Side-chain substitutions in a minibinder against a DUF305 domain-containing protein

A loop methionine, set between an aspartate and a proline, is the most distinctive residue of this site on a DUF305 domain-containing protein from Actinomycetes. The site also takes in a glutamate-bearing helix, a hydrophobic N-terminal helix and a run of prolines. The minibinder has 83 residues and presents two helices to the target.

Target sequence: MTALLLVGLLAACQQGPPPPPPPSPATTSQTGYGPTERAFVELAISTGEQAVKLVGLTGRDDLKRNRATELTELRKLLDAPYADNHAGHDMPGMPTDAEIALAATSEEARDQFVRAHLTESLEVLRSAKQAITHPPTAAVVELMERHRTEELAAG

Starting binder sequence: DEAVERGLAEKRRTVAKLIQINAAFKDEIDQLKAYARAPGEANGGLKAAADQVLRILDEIEEAFDKVYYKAFKDQKQKFRALN

In silico complex, binder last:
Amino acid sequence: MTALLLVGLLAACQQGPPPPPPPSPATTSQTGYGPTERAFVELAISTGEQAVKLVGLTGRDDLKRNRATELTELRKLLDAPYADNHAGHDMPGMPTDAEIALAATSEEARDQFVRAHLTESLEVLRSAKQAITHPPTAAVVELMERHRTEELAAG
Amino acid sequence: DEAVERGLAEKRRTVAKLIQINAAFKDEIDQLKAYARAPGEANGGLKAAADQVLRILDEIEEAFDKVYYKAFKDQKQKFRALN
């Protein structure tokens, strides 16, 4: 296995005066939208798209409305085309296709998976609050956290 | 009650770190791939080396993804155990 020295490789790949790379958002020390915000937003969109399928099996209009609102706000934050790299992975708060299929045939399983989605996604949101510094992204995180809290209280 | 909240706080810090690590890793991988692609056309002999580097970066990214998603699945189970 070749442990490539990334610095040496970059030098070998450059044959002329390259333009300076744009500064990384993390390098500027500003509270802008950076890689961490993008990583969260993509994770949250993937989670929300699966959640829509699960909550669509319920009679709870609050869940349906809130997930739709959240996805709208999350997509406003995207700074590049969304690539769903999380599809098919078993993430906290993200209903899996197997769970959604079982929820369609079992009310008990549906209610269990809804509660798991609510509780686990709330923990992910509280985790994201510790890492997010971009104020508009943080506002969406707080909106989503408020939704989970209200939804758990109602159910 | 306080012990449960302390456990949740620890798991939240782990998930926050995972989000940050994934963000930093993917940003770095994307930059390295961009560099490997840029000079290959100007140097025909270096094209094969650049292609090999891109393959290695893909392998490294795949290995990272396996560890990253495994860590998230473990945190899912721990959140379920605490709730």
């Amino acid at each position: 296995m070749t442990a490539l020295l990334l610095v040496g490789l970059l030098a070998a790949c450059q044959q002329g005066p390259p333009p300076p790379p744009p500064p990384s958002p993390a390098t500027t020390s500003q509270t802008g939208y950076g890689p961490t915000e993008r990583a969260f937003v993509e994770l949250a969109i993937s989670t929300g798209e699966q959640a829509v399928k699960l909550v669509g099996l319920t009679g709870r209009d609050d869940l349906k409305r809130n997930r739709a609102t959240e996805l709208t706000e999350l997509r406003k934050l995207l700074d590049a085309p969304y690539a769903d790299n999380h599809a098919g992975h078993d993430m906290p708060g993200m209903p899996t296709d197997a769970e959604i299929a079982l929820a369609a045939t079992s009310e008990e399983a549906r209610d269990q998976f809804v509660r798991a989605h609510l509780t686990e996604s709330l923990e992910v949101l509280r985790s994201a609050k510790q890492a997010i510094t971009h104020p508009p992204t943080a506002a969406v995180v707080e909106l989503m956290e408020r939704h989970r809290t209200e939804e758990l209280a109602a159910g | 009650d306080e012990a449960v909240e302390r456990g949740l706080a620890e798991k939240r810090r782990t998930v926050a770190k995972l989000i940050q690590i994934n963000a930093a890793f993917k940003d770095e991988i994307d930059q390295l791939k961009a560099y490997a692609r840029a000079p290959g056309e100007a140097n025909g002999g270096l094209k094969a080396a650049a292609d090999q580097v891109l393959r290695i970066l893909d392998e490294i990214e795949e290995a990272f993804d396996k560890v990253y998603y495994k860590a998230f699945k473990d945190q899912k189970q721990k959140f379920r155990a605490l709730n």

All structures and binding effects described here are predicted by computation, and none has been measured. Each step modifies the working design, the best variant so far, and is judged against it.

Step 1. F79L replaces a phenylalanine in binder helix 2 that rests against target P92 and E123. On this prediction, the substitution would make binding weaker, and it is set aside. Leucine touches target E120 and E123 but not P92, while binder K76 stops packing against E120. The ring probably spans the target's loop and helix better than leucine can.

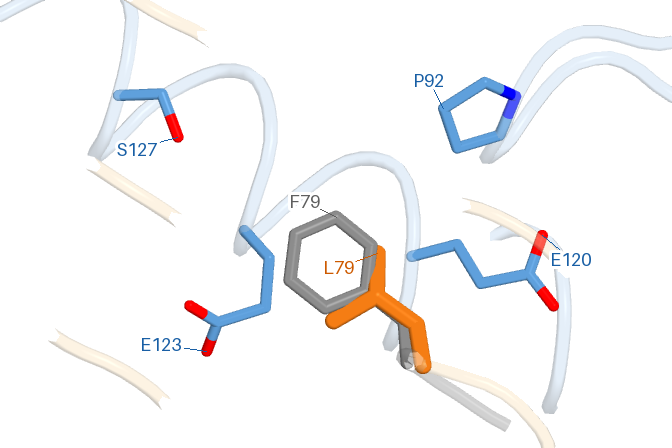
F79L beside target P92, E120, E123 and S127, with the old side chain gray, the new one orange and target residues blue. Here and below, any dashes link polar atoms that lie close in one sampled model; the discussion ignores those that don't recur across predictions.

Step 2. N22L changes a helix 1 asparagine that only grazes target A39. Here predicted binding suffers greatly, and asparagine stays. The variant has no reliably modelled placement on the target, and the slight original contact does not explain so large a loss.

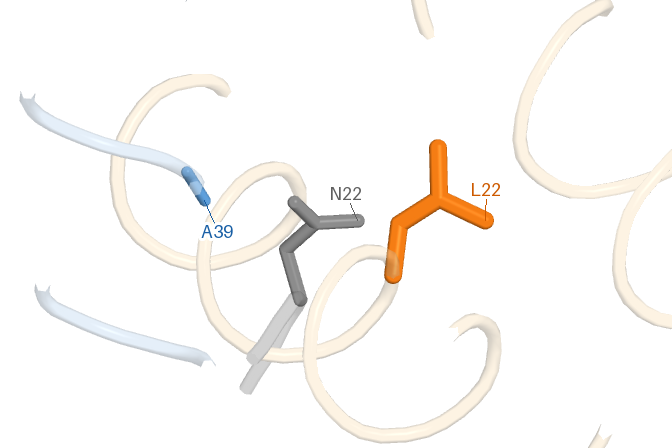
N22L beside target A39.

Step 3. A23R puts arginine in place of a helix 1 alanine lying against target P35 and T36. It seems from the modelling that this variant binds far less strongly than the working design, so it is dropped. No dependable bound arrangement emerges. A long, charged side chain may simply lack room where a methyl group fits.

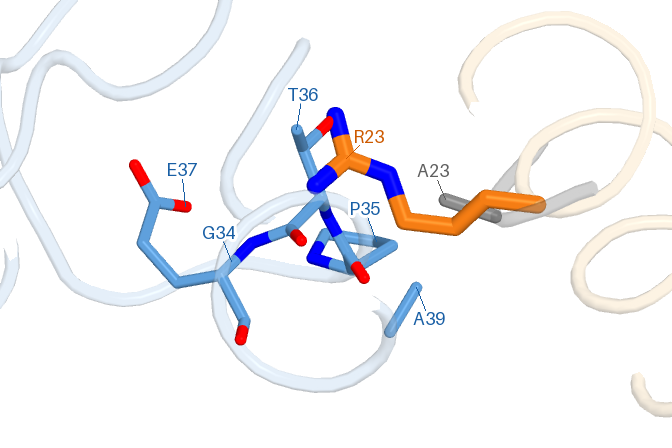
A23R, laid onto the earlier design's pose, near target P35, T36, E37 and A39.

Step 4. F72M exchanges a helix 2 phenylalanine that contacts target L43, M91 and P92. As a result, a large amount of predicted affinity is gained, and F72M enters the working design. Methionine keeps only the M91 contact, but binder Y68 now also reaches that target residue. A flexible chain may accommodate the loop better than a rigid ring, even though it touches less.

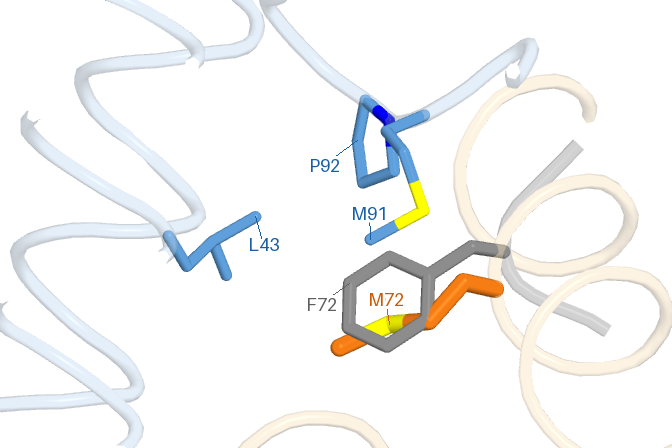
F72M among target L43, M91 and P92.

Step 5. M72Y and K73E alter helix 2 neighbours that touch target M91 and D90, respectively. Once both are in place, the binder is predicted to hold the target far more loosely, and neither is kept. Tyrosine meets target L43, M91 and P92, the binder shifts, and its Y68 leaves M91. Glutamate remains against target D90. Either the returning ring or the pairing of negative charges could be responsible.

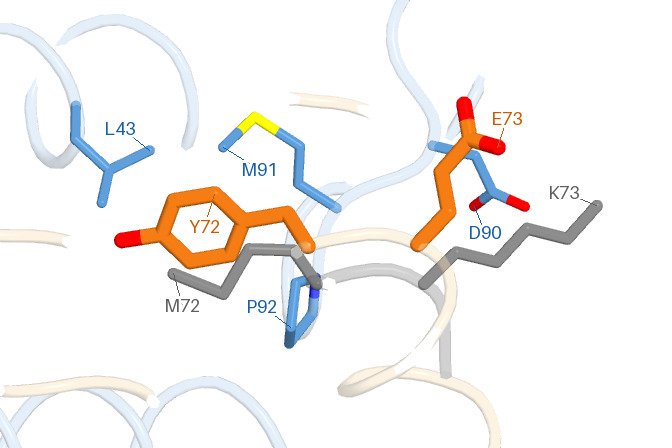
M72Y and K73E with target L43, D90, M91 and P92.

Step 6. A23G and P39V change two helix 1 residues, the alanine against target P35 and T36 and a proline with no lasting target contact. On this prediction, the pair would make binding stronger, and both are carried forward. Glycine only brushes target P35 and A39, and valine target P19. Binder I19 gains target F40, and binder L32 and Y35 gain target V7, although binder Y69 loses a hydrogen bond to target H86. Removing a methyl group or a helix-distorting proline may let the helix settle better, but their contributions cannot be separated.

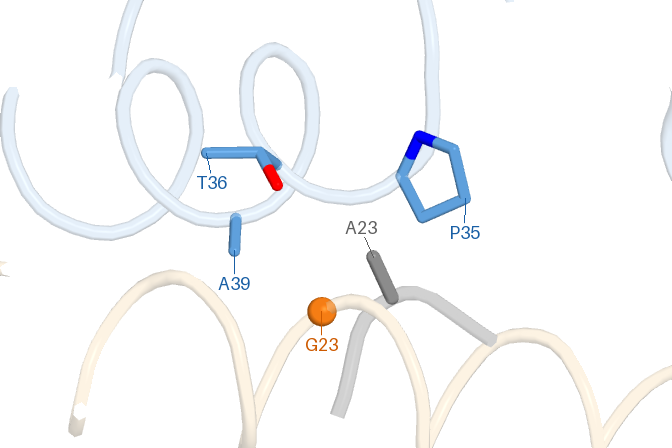
A23G beside target P35, T36 and A39.

Step 7. V39M in helix 1 and N43H in the binder's loop replace residues that skim target P19 and Q14, respectively. With this pair, computed binding is essentially unaffected, and the working design stands. Neither new side chain holds a contact. Binder L32 and Y35 leave target V7, and Y35 also leaves target P21, at little apparent cost.

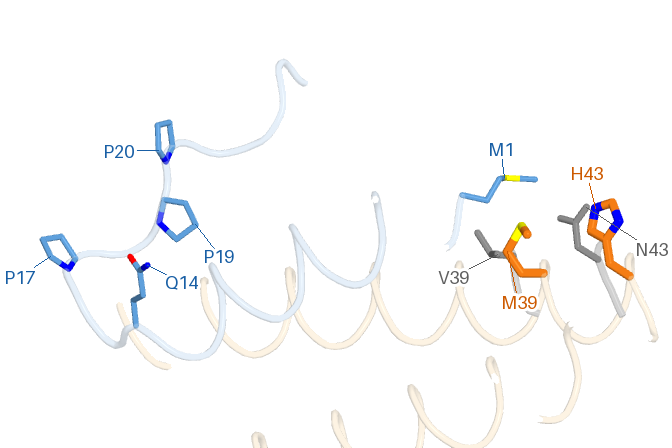
V39M and N43H near target Q14, P17, P19 and P20.

Step 8. L32G removes a helix 1 side chain that lies against target A3 and V7. The variant seems, as modelled, to bind about as strongly as the working design, which keeps its leucine. Glycine scarcely reaches V7, and binder Y35 loses target P23. This hydrophobic contact appears dispensable.

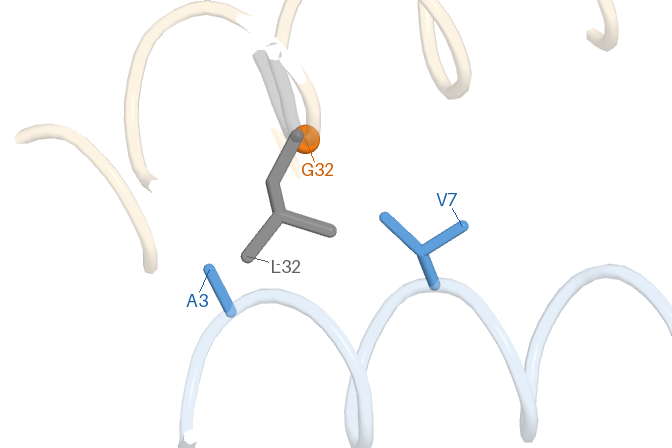
L32G opposite target A3 and V7.

Step 9. Y35R replaces a helix 1 tyrosine that contacts target V7 and P20 through P23 and hydrogen-bonds to the P20 backbone. Predicted affinity is neither gained nor lost to any clear degree, and tyrosine is retained. Arginine finds no stable partner, while binder L32 and L46 lose target V7 and Q14, respectively. Aromatic rings often stack well on prolines, yet this stacking seems to contribute little.

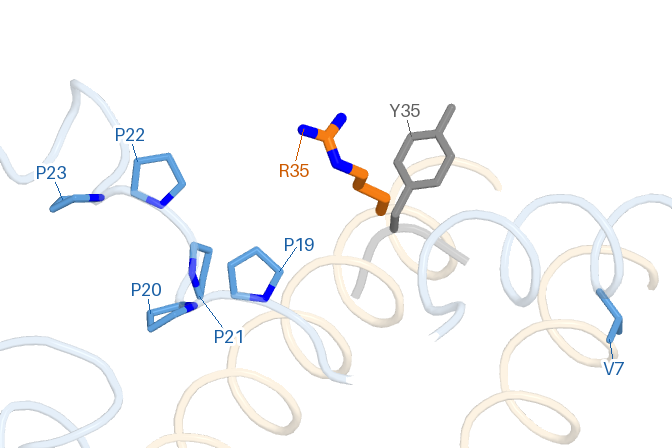
Y35R with target V7 and the prolines P19 to P23.

Step 10. I56L swaps a helix 2 isoleucine touching target L6 for its isomer. With leucine in place, the binder is expected to bind much as before, so isoleucine remains. The L6 contact persists, suggesting that either branching pattern suits it.

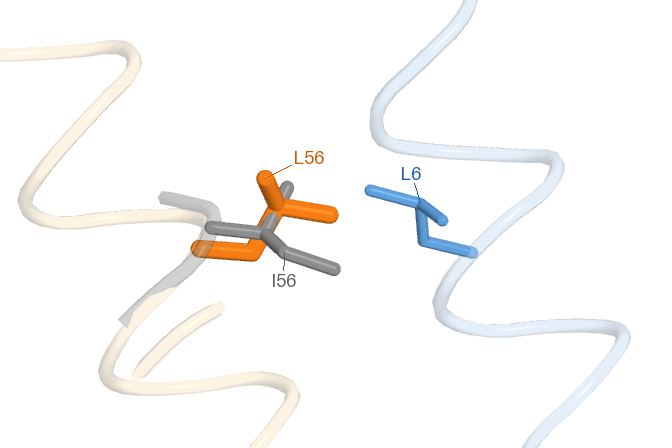
I56L beside target L6.

Step 11. L46Y and A50M enlarge two helix 2 residues, a leucine against target C13 and Q14 and an alanine just reaching target L10. On this prediction, they would make binding little different, and neither is adopted. Tyrosine contacts target P17 and P19 and hydrogen-bonds to the P17 backbone, while methionine grazes target A11. Binder A49 gains target Q14, and binder Y69 bonds to target H86. The new contacts bring no evident net benefit.

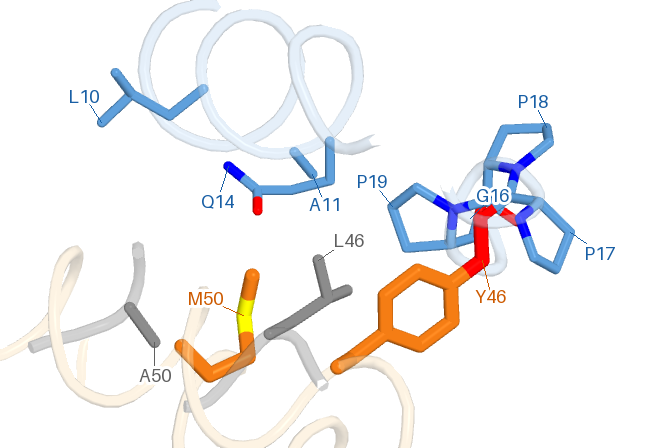
L46Y and A50M near target L10, A11, Q14, P17 and P19.

Step 12. V15L and Q31W alter helix 1 residues touching target S127 and P23, respectively. As for this pair, modelled binding is largely unaffected, and the working design is unchanged. Leucine adds target V124, while tryptophan lies against target P22 and P25 and hydrogen-bonds to the backbone of P22 and P23. Binder Q20, D27 and L32 also gain contacts, and binder Y35 loses target P23. Broader contact alone is apparently insufficient.

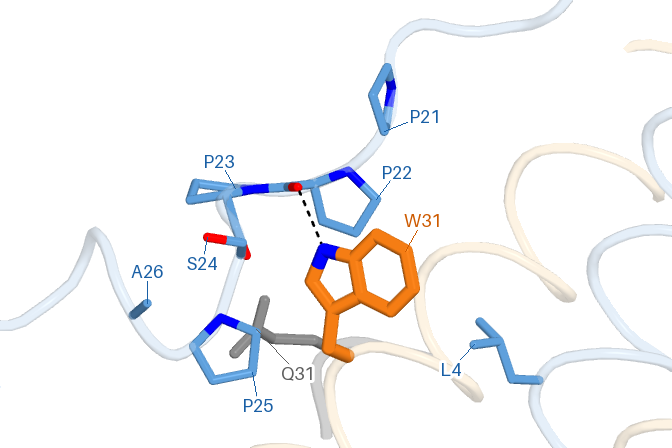
Q31W alongside target L4 and P21 to A26.

Step 13. L32H introduces a polar ring where the helix 1 leucine meets target A3 and V7. The computed variant appears to bind about as strongly as the working design and is not taken up. Histidine touches target L4 and V7, and binder Y35 loses target P23. As with glycine, the result suggests a permissive position.

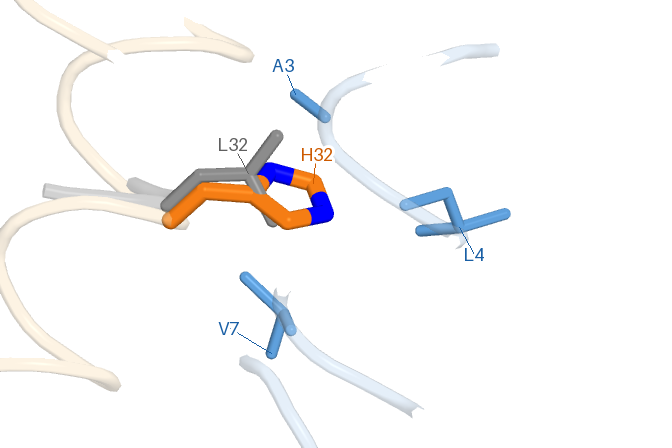
L32H with target A3, L4 and V7.

Step 14. G23I replaces the helix 1 glycine that brushes target P35 and A39, and V53F the helix 2 valine against target L10. As a result, much predicted affinity is lost, and both are discarded. The variant cannot be placed on the target with confidence. Crowding at binder position 23 would agree with the arginine result, but the phenylalanine could also obstruct binding.

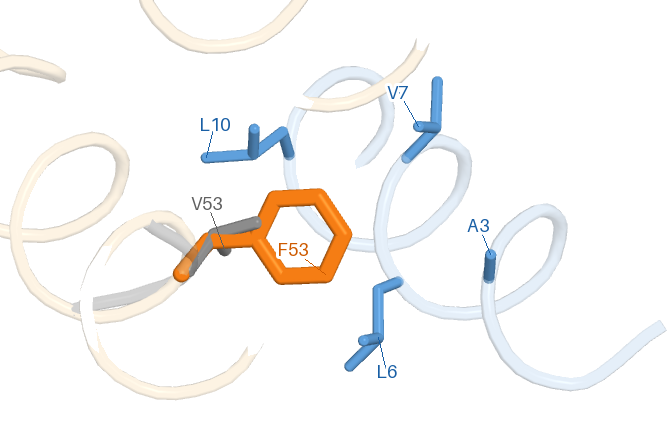
V53F, laid onto the earlier design's pose, near target A3, L6, V7 and L10.

Step 15. R12Q in helix 1 accompanies L57W, at a helix 2 position lacking steady contact. The arginine forms a salt bridge with target E123, lies against target S127 and the like-charged R126, and makes a backbone hydrogen bond to S127. Once both are substituted, the binder is predicted to bind roughly as before, and neither substitution is kept. Glutamine hydrogen-bonds to E123 and preserves the packing and backbone bond, while tryptophan finds no partner. Relief of repulsion may offset the lost salt bridge.

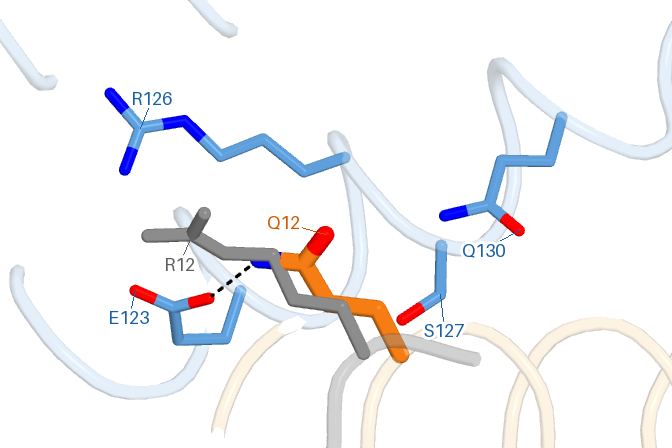
R12Q beside target E123, R126, S127 and Q130.

Step 16. D27L replaces a helix 1 aspartate resting on target P35. On this prediction, it would make no appreciable difference to binding, and aspartate stays. Leucine keeps the P35 contact, and binder Q20 gains target T36. Charge seems to matter little here.

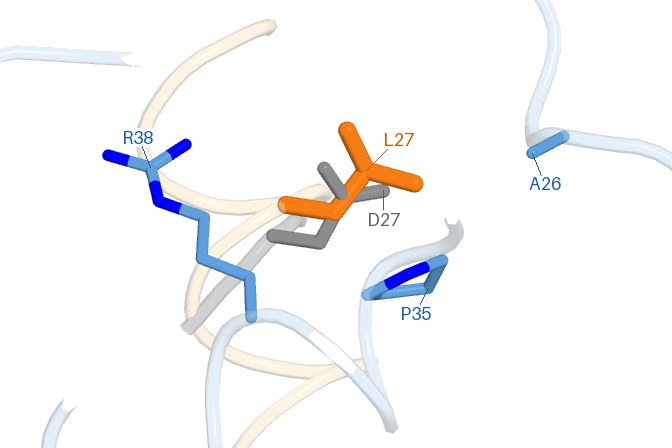
D27L near target A26, P35 and R38.

Step 17. K11F replaces a helix 1 lysine with no persistent target contact. In this case predicted binding improves, and K11F joins the working design. The ring settles against target P92 and E123, plausibly covering the proline and the nonpolar part of the glutamate. Binder K26 gains a salt bridge to target D84, binder Y69 a hydrogen bond to target H86, and binder F79 a contact with target T119. Backbone hydrogen bonds involving target S127 and N85 are lost.

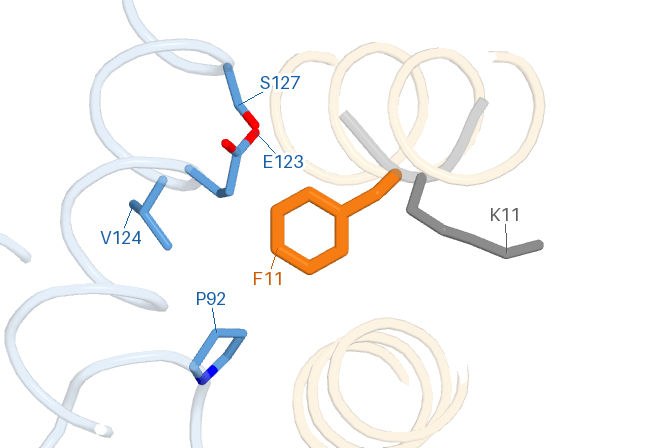
K11F with target P92, E123, V124 and S127.

Step 18. L46I changes a helix 2 leucine that now touches target L10 and Q14. Computed affinity is neither appreciably gained nor lost, and leucine is retained. Isoleucine keeps both contacts, as its similar size would suggest, while binder V39 and A50 pick up target P19 and L10, respectively.

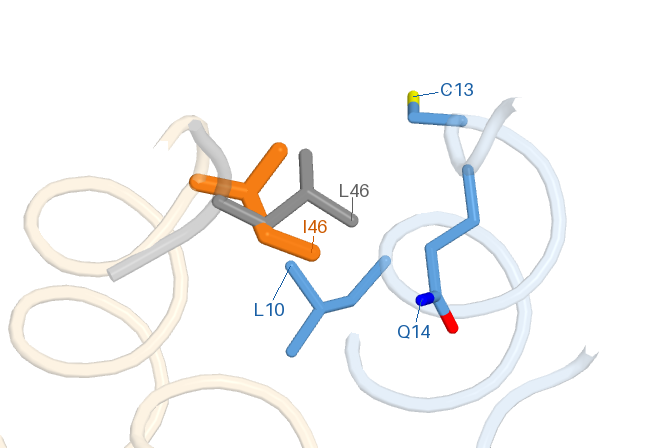
L46I beside target L10, C13 and Q14.

The best design overall carries K11F, A23G, P39V and F72M. It is predicted to bind far better than the starting design, through a confidently modelled interface.

Final binder sequence: DEAVERGLAEFRRTVAKLIQINGAFKDEIDQLKAYARAVGEANGGLKAAADQVLRILDEIEEAFDKVYYKAMKDQKQKFRALN

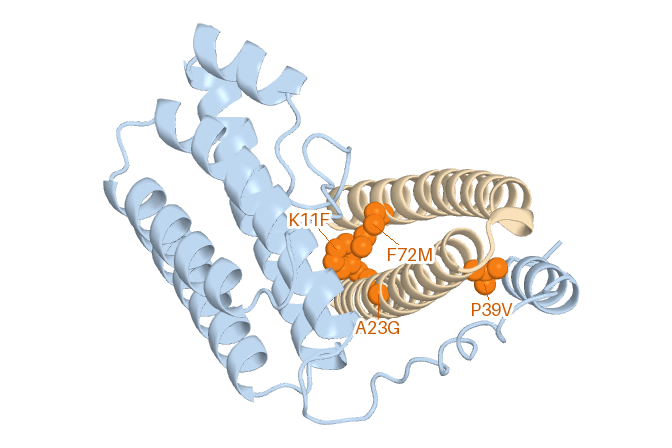
The whole final complex, with the target pale blue, the binder pale orange and side chains that differ from the start as orange spheres.

The predictions favor well-fitted nonpolar side chains around target M91, P92 and E123. On the binder, that means phenylalanine at positions 11 and 79 and flexible methionine at 72, with Y68 and Y69 also against target M91. Binder I19 fills a hydrophobic patch at target A39, F40, L43 and A128. Binder K73 and K76 pair with target D90, and binder R80 with target E120, although no substitution isolates the value of these charges.

The predictions also favor retaining binder N22 and a very small residue at 23, with glycine there and valine at 39 supported only as a pair. They argue against leucine at 22 or 79, bulk at 23 and an aromatic ring at 72. Glutamate at 73 and phenylalanine at 53 remain suspect, having appeared only in combinations. Binder positions 31, 32, 35, 46 and 56, which face the target's N-terminal helix and prolines, tolerate the substitutions tried but offer no predicted gain.